The target is a minor capsid protein from Bacillales, or possibly one domain of it: MVRPIPKQLLIHSVQYREYEQNERWGERWLDIVPVINVLVKPSTSLTVTATGEQVNSQSILFLDAKYSKPFVEMKEKSEVIFNGRTMKVNKVSPFYTFDGDLPHHYEVELI

The starting binder is a nanobody, numbered sequentially along its chain: QVQLQESGGGLVQPGGSLRLSCAASGTTVGSYSMGWYRQAPGKERELVASIYSDGDTSYAESVEGRFTISRDNVKNTLYLQMNSLKPEDTAMYYCRDQRSGSWGQGTQVTVSS

Predicted structure:
């Protein structure tokens, strides 16, 4: 049994612009959606983008299924805006409970 | 696999009302966040209303006080009641399971005088 991320840790709000690609219009970003009750932690880990470029991550963003509003599986190449800083979603890692087939939370690597 | 089917759109005069429905399968309405989005021609798709697992709701400023999101967990259906409709509400309206990112095919709302 896995408990939610404690709400007292989910002190941040971000603005999220989801990346979308389809055959009719190619690439676009959706309008801004506020996402509240999240945690943005600084990070300097070395990571690799989808194109193979080595970069340092700027932050890890945590979303919790119980508390984050909305609880969203963020998409790669989407924009996350926090404290006036625009970052890109590089990697989204879902975490599951033992007896659940839906994510308990996400860890989102921002670059 | 999440499947969402919107209905209830149509042509309506300014000041009129419509109720949109979104029948869901492959997900439980009420387990995670769900929302209604809209897209007018030439504009980005925007979030209009959300309902969260705890029953809280939120609305875009442009529709607050006029639109109401709700759900019926027995019917596994999401609703959007739209009152006091304006020409600027004209758009394709989409139901979305916000966790998975799954979309419905949309239902057209046209507000014209």

No binding measurements enter this account; every structure and outcome is a prediction.

Problem: What does D54E, in the binder's CDR2, do to binding?

Solution: It brings a large predicted loss. Asp54 forms a salt bridge with the target's Lys69, whereas the mutant cannot be placed reliably. Glutamate keeps the charge but is one carbon longer, so reach may matter here.

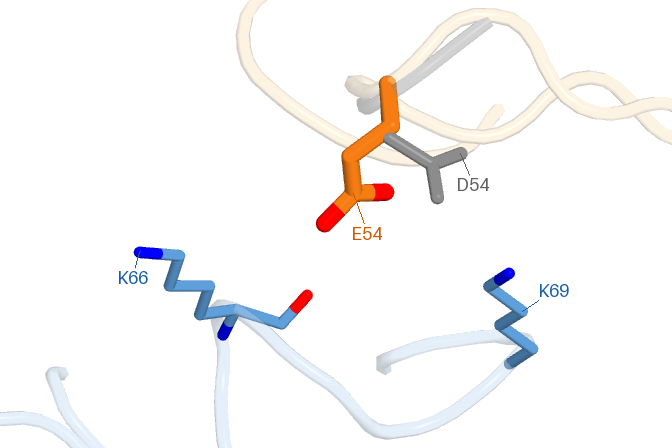
D54E overlaid on the parent's pose near Lys66 and Lys69, with the old side chain gray, the new one orange and target residues blue. In every panel, a dashed line is a polar contact in that particular model; only those that persist from model to model count as bonds in the text.

Problem: How does R96F, in CDR3, fare against the unchanged parent?

Solution: Computed binding goes down sharply. Arg96 pairs with the target's Glu18, a salt bridge that an uncharged ring cannot make. That may be why no dependable binding mode emerges.

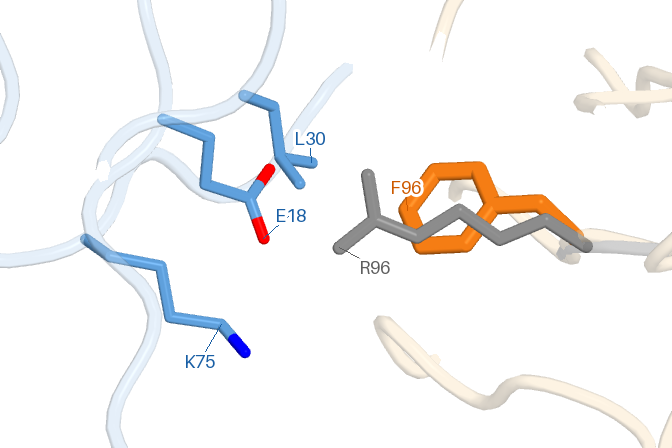
R96F overlaid on the parent's pose, with target Glu18, Leu30 and Lys75.

Problem: What follows from D56S, in CDR2?

Solution: The predicted loss is large. Like Asp54, Asp56 pairs with the target's Lys69. Serine is polar but neutral, and the mutant's position is uncertain, suggesting that the lysine needs both acidic partners.

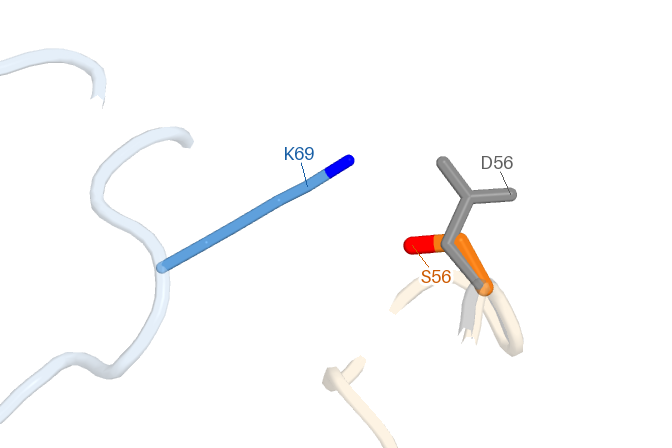
D56S overlaid on the parent's pose beside target Lys69.

Problem: And S100N, in CDR3?

Solution: Computed binding falls steeply. Ser100 only grazes the target's Glu73, yet with asparagine the complex is poorly defined. So faint a contact does not explain the result.

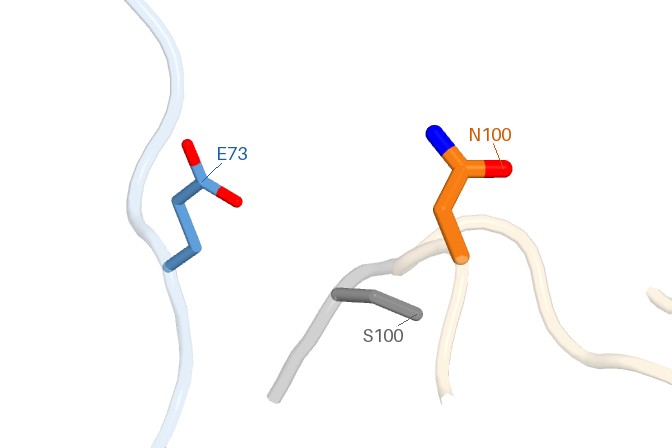
S100N beside target Glu73.

Problem: What happens when S33V, in CDR1, is combined with D54Y?

Solution: The pair gives a large predicted loss. Ser33 rests against the target's Pro70 and hydrogen-bonds to the backbone of Phe71. Valine lacks its hydroxyl, and tyrosine lacks the charge Asp54 offers Lys69. Either change could account for the unresolved placement.

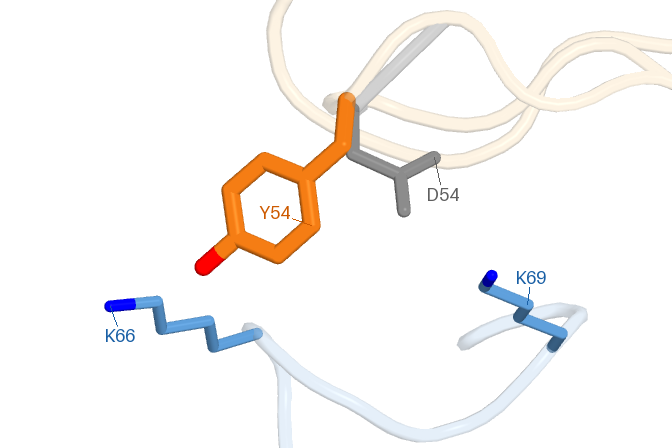
D54Y overlaid on the parent's pose, with target Lys66 and Lys69.

Problem: What comes of changing two CDR3 neighbors, Q98M and R99T?

Solution: Computed binding goes up, and this mutant becomes the parent. Met98 lies against the target's Pro70 as glutamine did, with a less polar side chain that plausibly suits the ring. Arg99 made backbone hydrogen bonds with the target's Phe71 and Glu73 and leaned on Phe71 and Pro103. Thr99 keeps the Glu73 bond and the Phe71 packing, gives up Pro103, and now reaches the Phe71 backbone with its hydroxyl. Neither change can be credited alone.

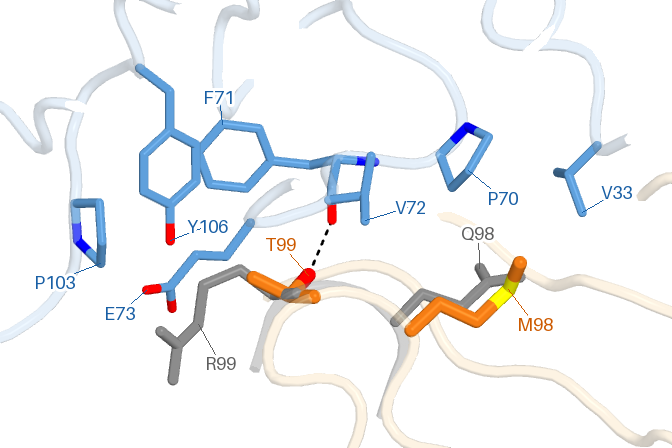
Q98M and R99T among target residues including Pro70, Phe71, Glu73 and Pro103.

Problem: What does D54N do to this new parent?

Solution: A large predicted loss follows. Asparagine has nearly aspartate's shape but cannot form a salt bridge with the target's Lys69, and the mutant finds no convincing fit. Taken with D54E, this suggests that both charge and length count.

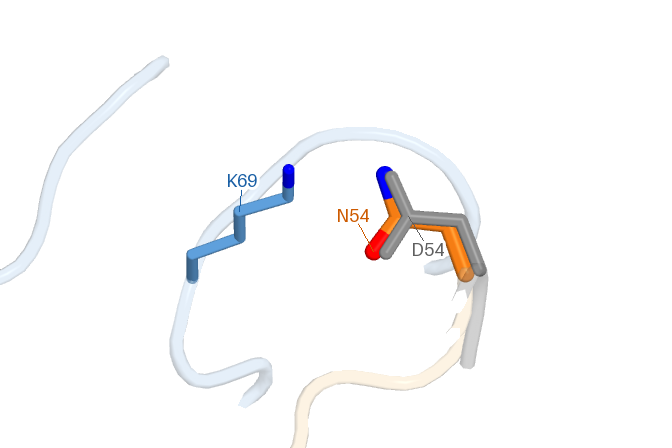
D54N overlaid on the parent's pose beside target Lys69.

Problem: How does Y52L, also in CDR2, compare?

Solution: Computed binding drops far below the parent's. Tyr52 lies against the target's Lys69 and Pro70, while the leucine mutant has no trustworthy placement. A broad, flat ring probably covers the lysine's carbon chain and the proline better than a short, branched side chain.

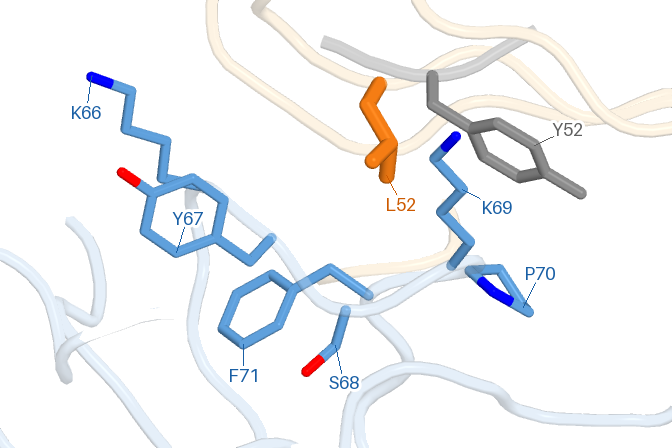
Y52L with the target stretch from Lys66 to Phe71.

Problem: What is the effect of S31I, in CDR1, together with T99S?

Solution: The result is a large predicted loss, with the complex left uncertain. Ser31 only brushes the target's Leu102, and isoleucine adds bulk there. Serine at 99 keeps a hydroxyl but lacks the methyl group that may help Thr99 nestle against the target's Phe71. The two effects cannot be separated.

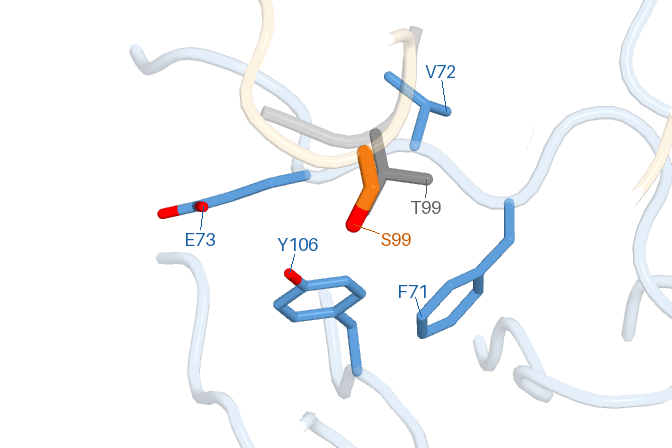
T99S overlaid on the parent's pose, with target Phe71, Val72, Glu73 and Tyr106.

Problem: Where does pairing Y32M, in CDR1, with D56W lead?

Solution: Computed binding goes down a long way. Tyr32 contacts the target's Ala65, Phe71, Leu102 and Pro103, and hydrogen-bonds to the Pro103 backbone. Methionine has neither its ring nor its hydroxyl, while tryptophan removes an acidic partner of Lys69. No reliable arrangement appears, and either change may be responsible.

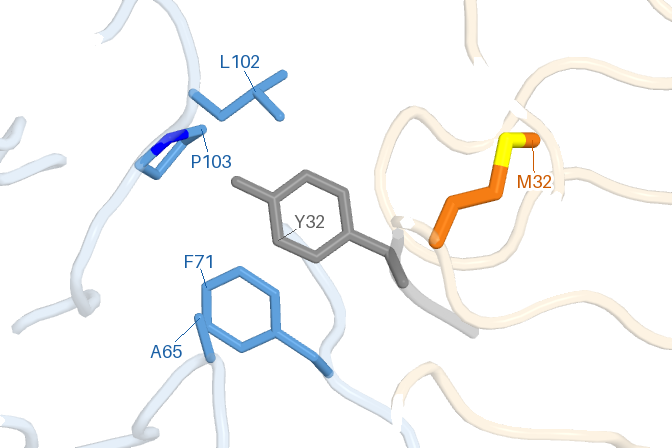
Y32M overlaid on the parent's pose, with target Ala65, Phe71, Leu102 and Pro103.

Problem: What if S33G removes the side chain at position 33?

Solution: The predicted loss is large, and the binder's placement becomes doubtful. Glycine has no hydroxyl for the backbone of the target's Phe71 and little to set against Pro70. It may also loosen the binder's own backbone.

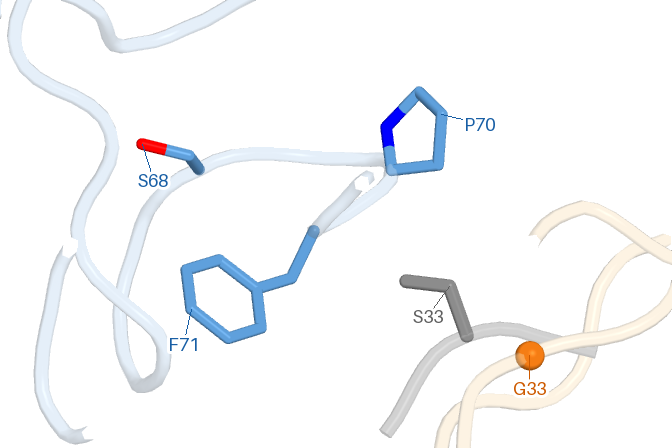
S33G with target Ser68, Pro70 and Phe71.

Problem: And if S33F puts a ring there?

Solution: Computed binding falls heavily, with no well-defined complex. Phenylalanine cannot make serine's hydrogen bond to the target's Phe71, and it probably crowds the space beside Pro70.

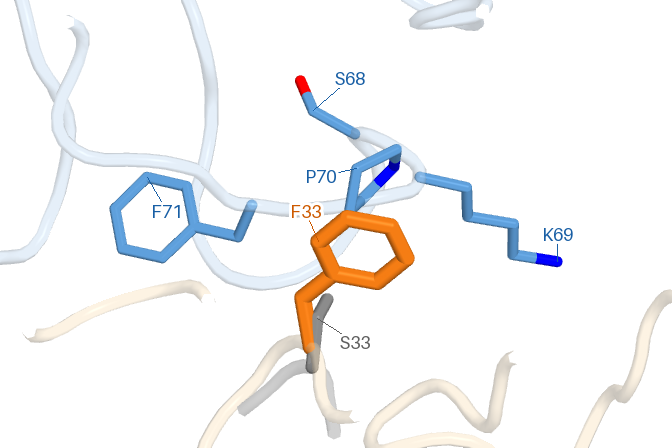
S33F overlaid on the parent's pose, with target Ser68, Lys69, Pro70 and Phe71.

Problem: What does S100R do in CDR3?

Solution: It yields a predicted gain and is carried forward. In the parent, the backbone of Ser100 hydrogen-bonds to the target's Lys75. Arg100 keeps that bond, adds a salt bridge with the target's Asp101 and lies against Leu102. Its length and charge, both missing from the asparagine tried earlier, may explain the difference. The binder's framework Trp103 also gains a hydrogen bond to the target's Glu20.

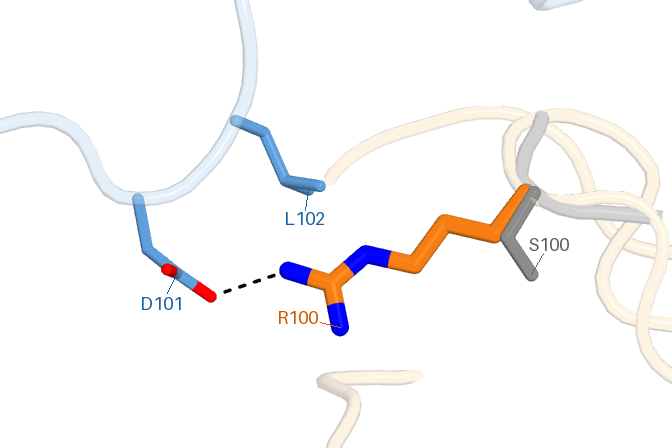
S100R with target Asp101 and Leu102.

Problem: How does the neighboring change T99E fare?

Solution: Computed binding goes down. Glu99 still touches the target's Phe71, but threonine's hydrogen bonds to Phe71 and Glu73 are gone. The binder's Tyr32 also loses its packing with Phe71, and Ser33 its hydrogen bond there. A longer, negative side chain near Glu73 seems to unsettle the whole patch.

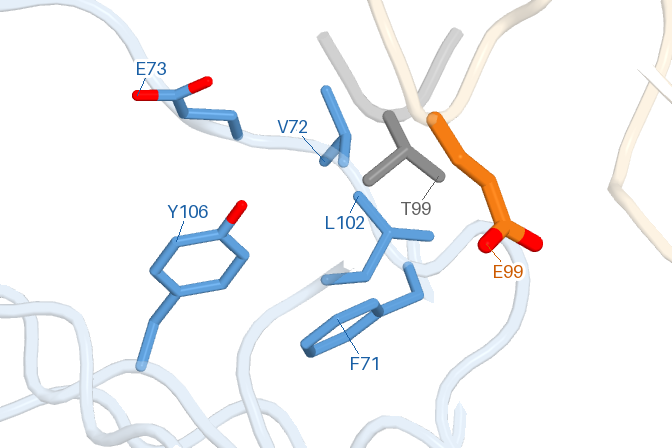
T99E with target Phe71, Val72, Glu73, Leu102 and Tyr106.

Problem: What about S31A, in CDR1?

Solution: Computed binding is essentially unchanged, so the parent stays. Serine's glancing contact with the target's Leu102 disappears, and the binder's Tyr32 picks up packing with Pro103. The hydroxyl at 31 appears to contribute little.

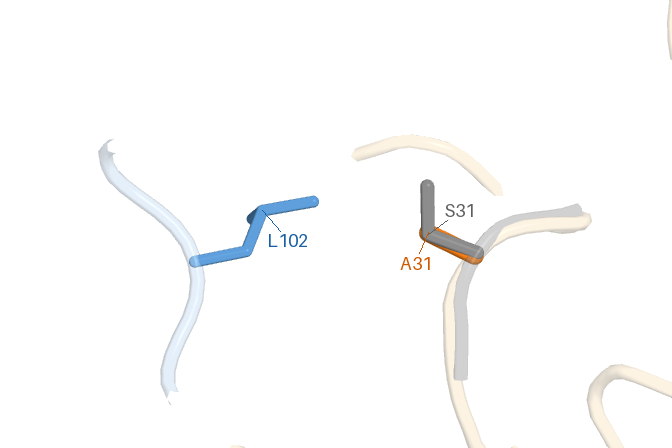
S31A near target Leu102.

Problem: What does S33V do by itself?

Solution: It causes a large predicted loss, even with Asp54 intact. Valine is fairly small, but it is branched and cannot hydrogen-bond to the backbone of the target's Phe71. The mutant cannot be positioned with any certainty.

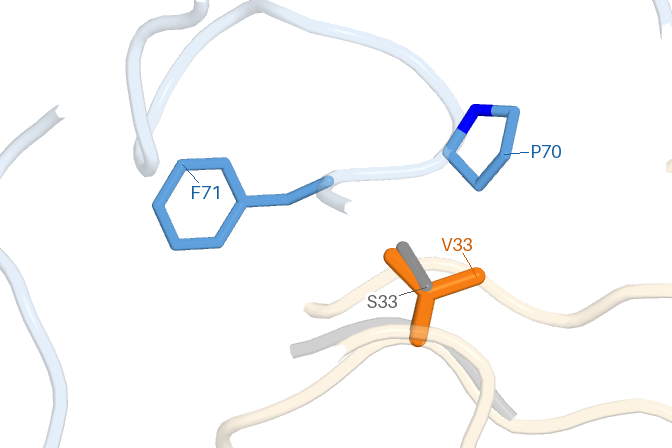
S33V overlaid on the parent's pose, with target Pro70 and Phe71.

Problem: How does a polar replacement, S33N, compare with the parent?

Solution: Computed binding goes down steeply, again without a dependable fit. Asparagine can form hydrogen bonds, but its amide is bulkier and reaches farther than a hydroxyl. All the replacements at 33 suggest that this spot beside the target's Pro70 and Phe71 needs both serine's small size and its hydrogen bond.

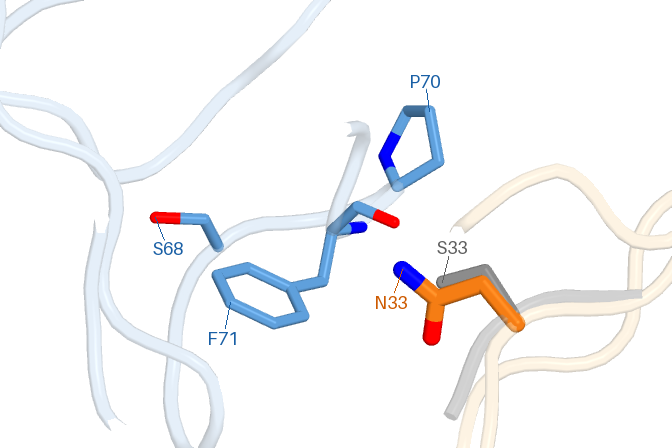
S33N overlaid on the parent's pose, with target Ser68, Pro70 and Phe71.

Problem: What is the effect of S53R, in CDR2?

Solution: There is a predicted gain, and the change is kept. Arg53 only skims the target's Ala65 and Lys66, just as serine did. The binder's Tyr32 gains packing with the target's Pro103, but that also happened with S31A, without benefit. The contacts therefore leave this gain unexplained.

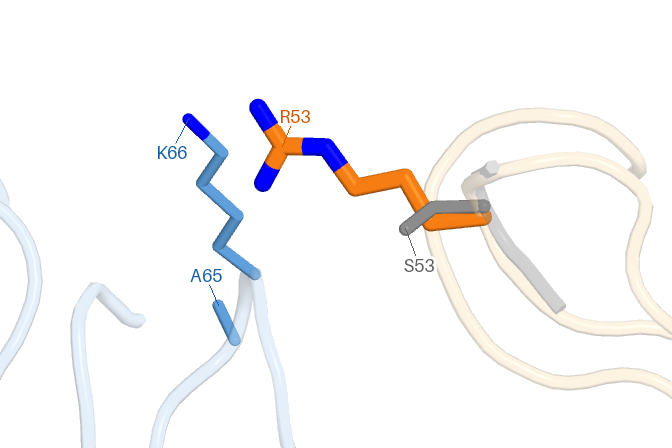
S53R with target Ala65 and Lys66.

This mutant is the best design overall, carrying S53R, Q98M, R99T and S100R. Its predicted binding is far better than the starting design's, though its interface is modelled with only moderate confidence.

Its sequence is: QVQLQESGGGLVQPGGSLRLSCAASGTTVGSYSMGWYRQAPGKERELVASIYRDGDTSYAESVEGRFTISRDNVKNTLYLQMNSLKPEDTAMYYCRDMTRGSWGQGTQVTVSS

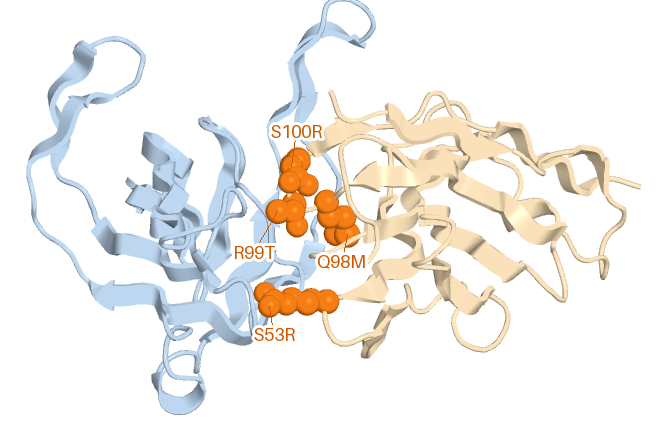
The final complex, with the target pale blue, the binder pale orange and the changed side chains as orange spheres.

What does this target want from a binder? The predictions favor a close fit around its loop from Lys69 to Glu73. Lys69 calls for aspartates at binder positions 54 and 56, with Tyr52 covering both it and Pro70. Phe71 favors small side chains whose hydroxyls reach its backbone, namely Ser33 and Thr99. Tyr32 spans the target's hydrophobic Phe71, Leu102 and Pro103, and Met98 lies against Pro70, although neither position was changed alone.

Around this core, the predictions favor Arg96 opposite the target's Glu18, while framework Leu47 and Trp103 rest on the target's Val33 and Leu30. Arginine is also favored at 53 and 100, for less certain reasons: Arg53 makes little contact, and in the final model Arg100 retains only its backbone bond to Lys75. Position 31 tolerates alanine.

The predictions argue against lengthening Asp54, neutralizing either aspartate or Arg96, trading Tyr52 for leucine, replacing Ser33, or placing glutamate at 99 or asparagine at 100. Even conservative changes at the core can carry a large predicted loss.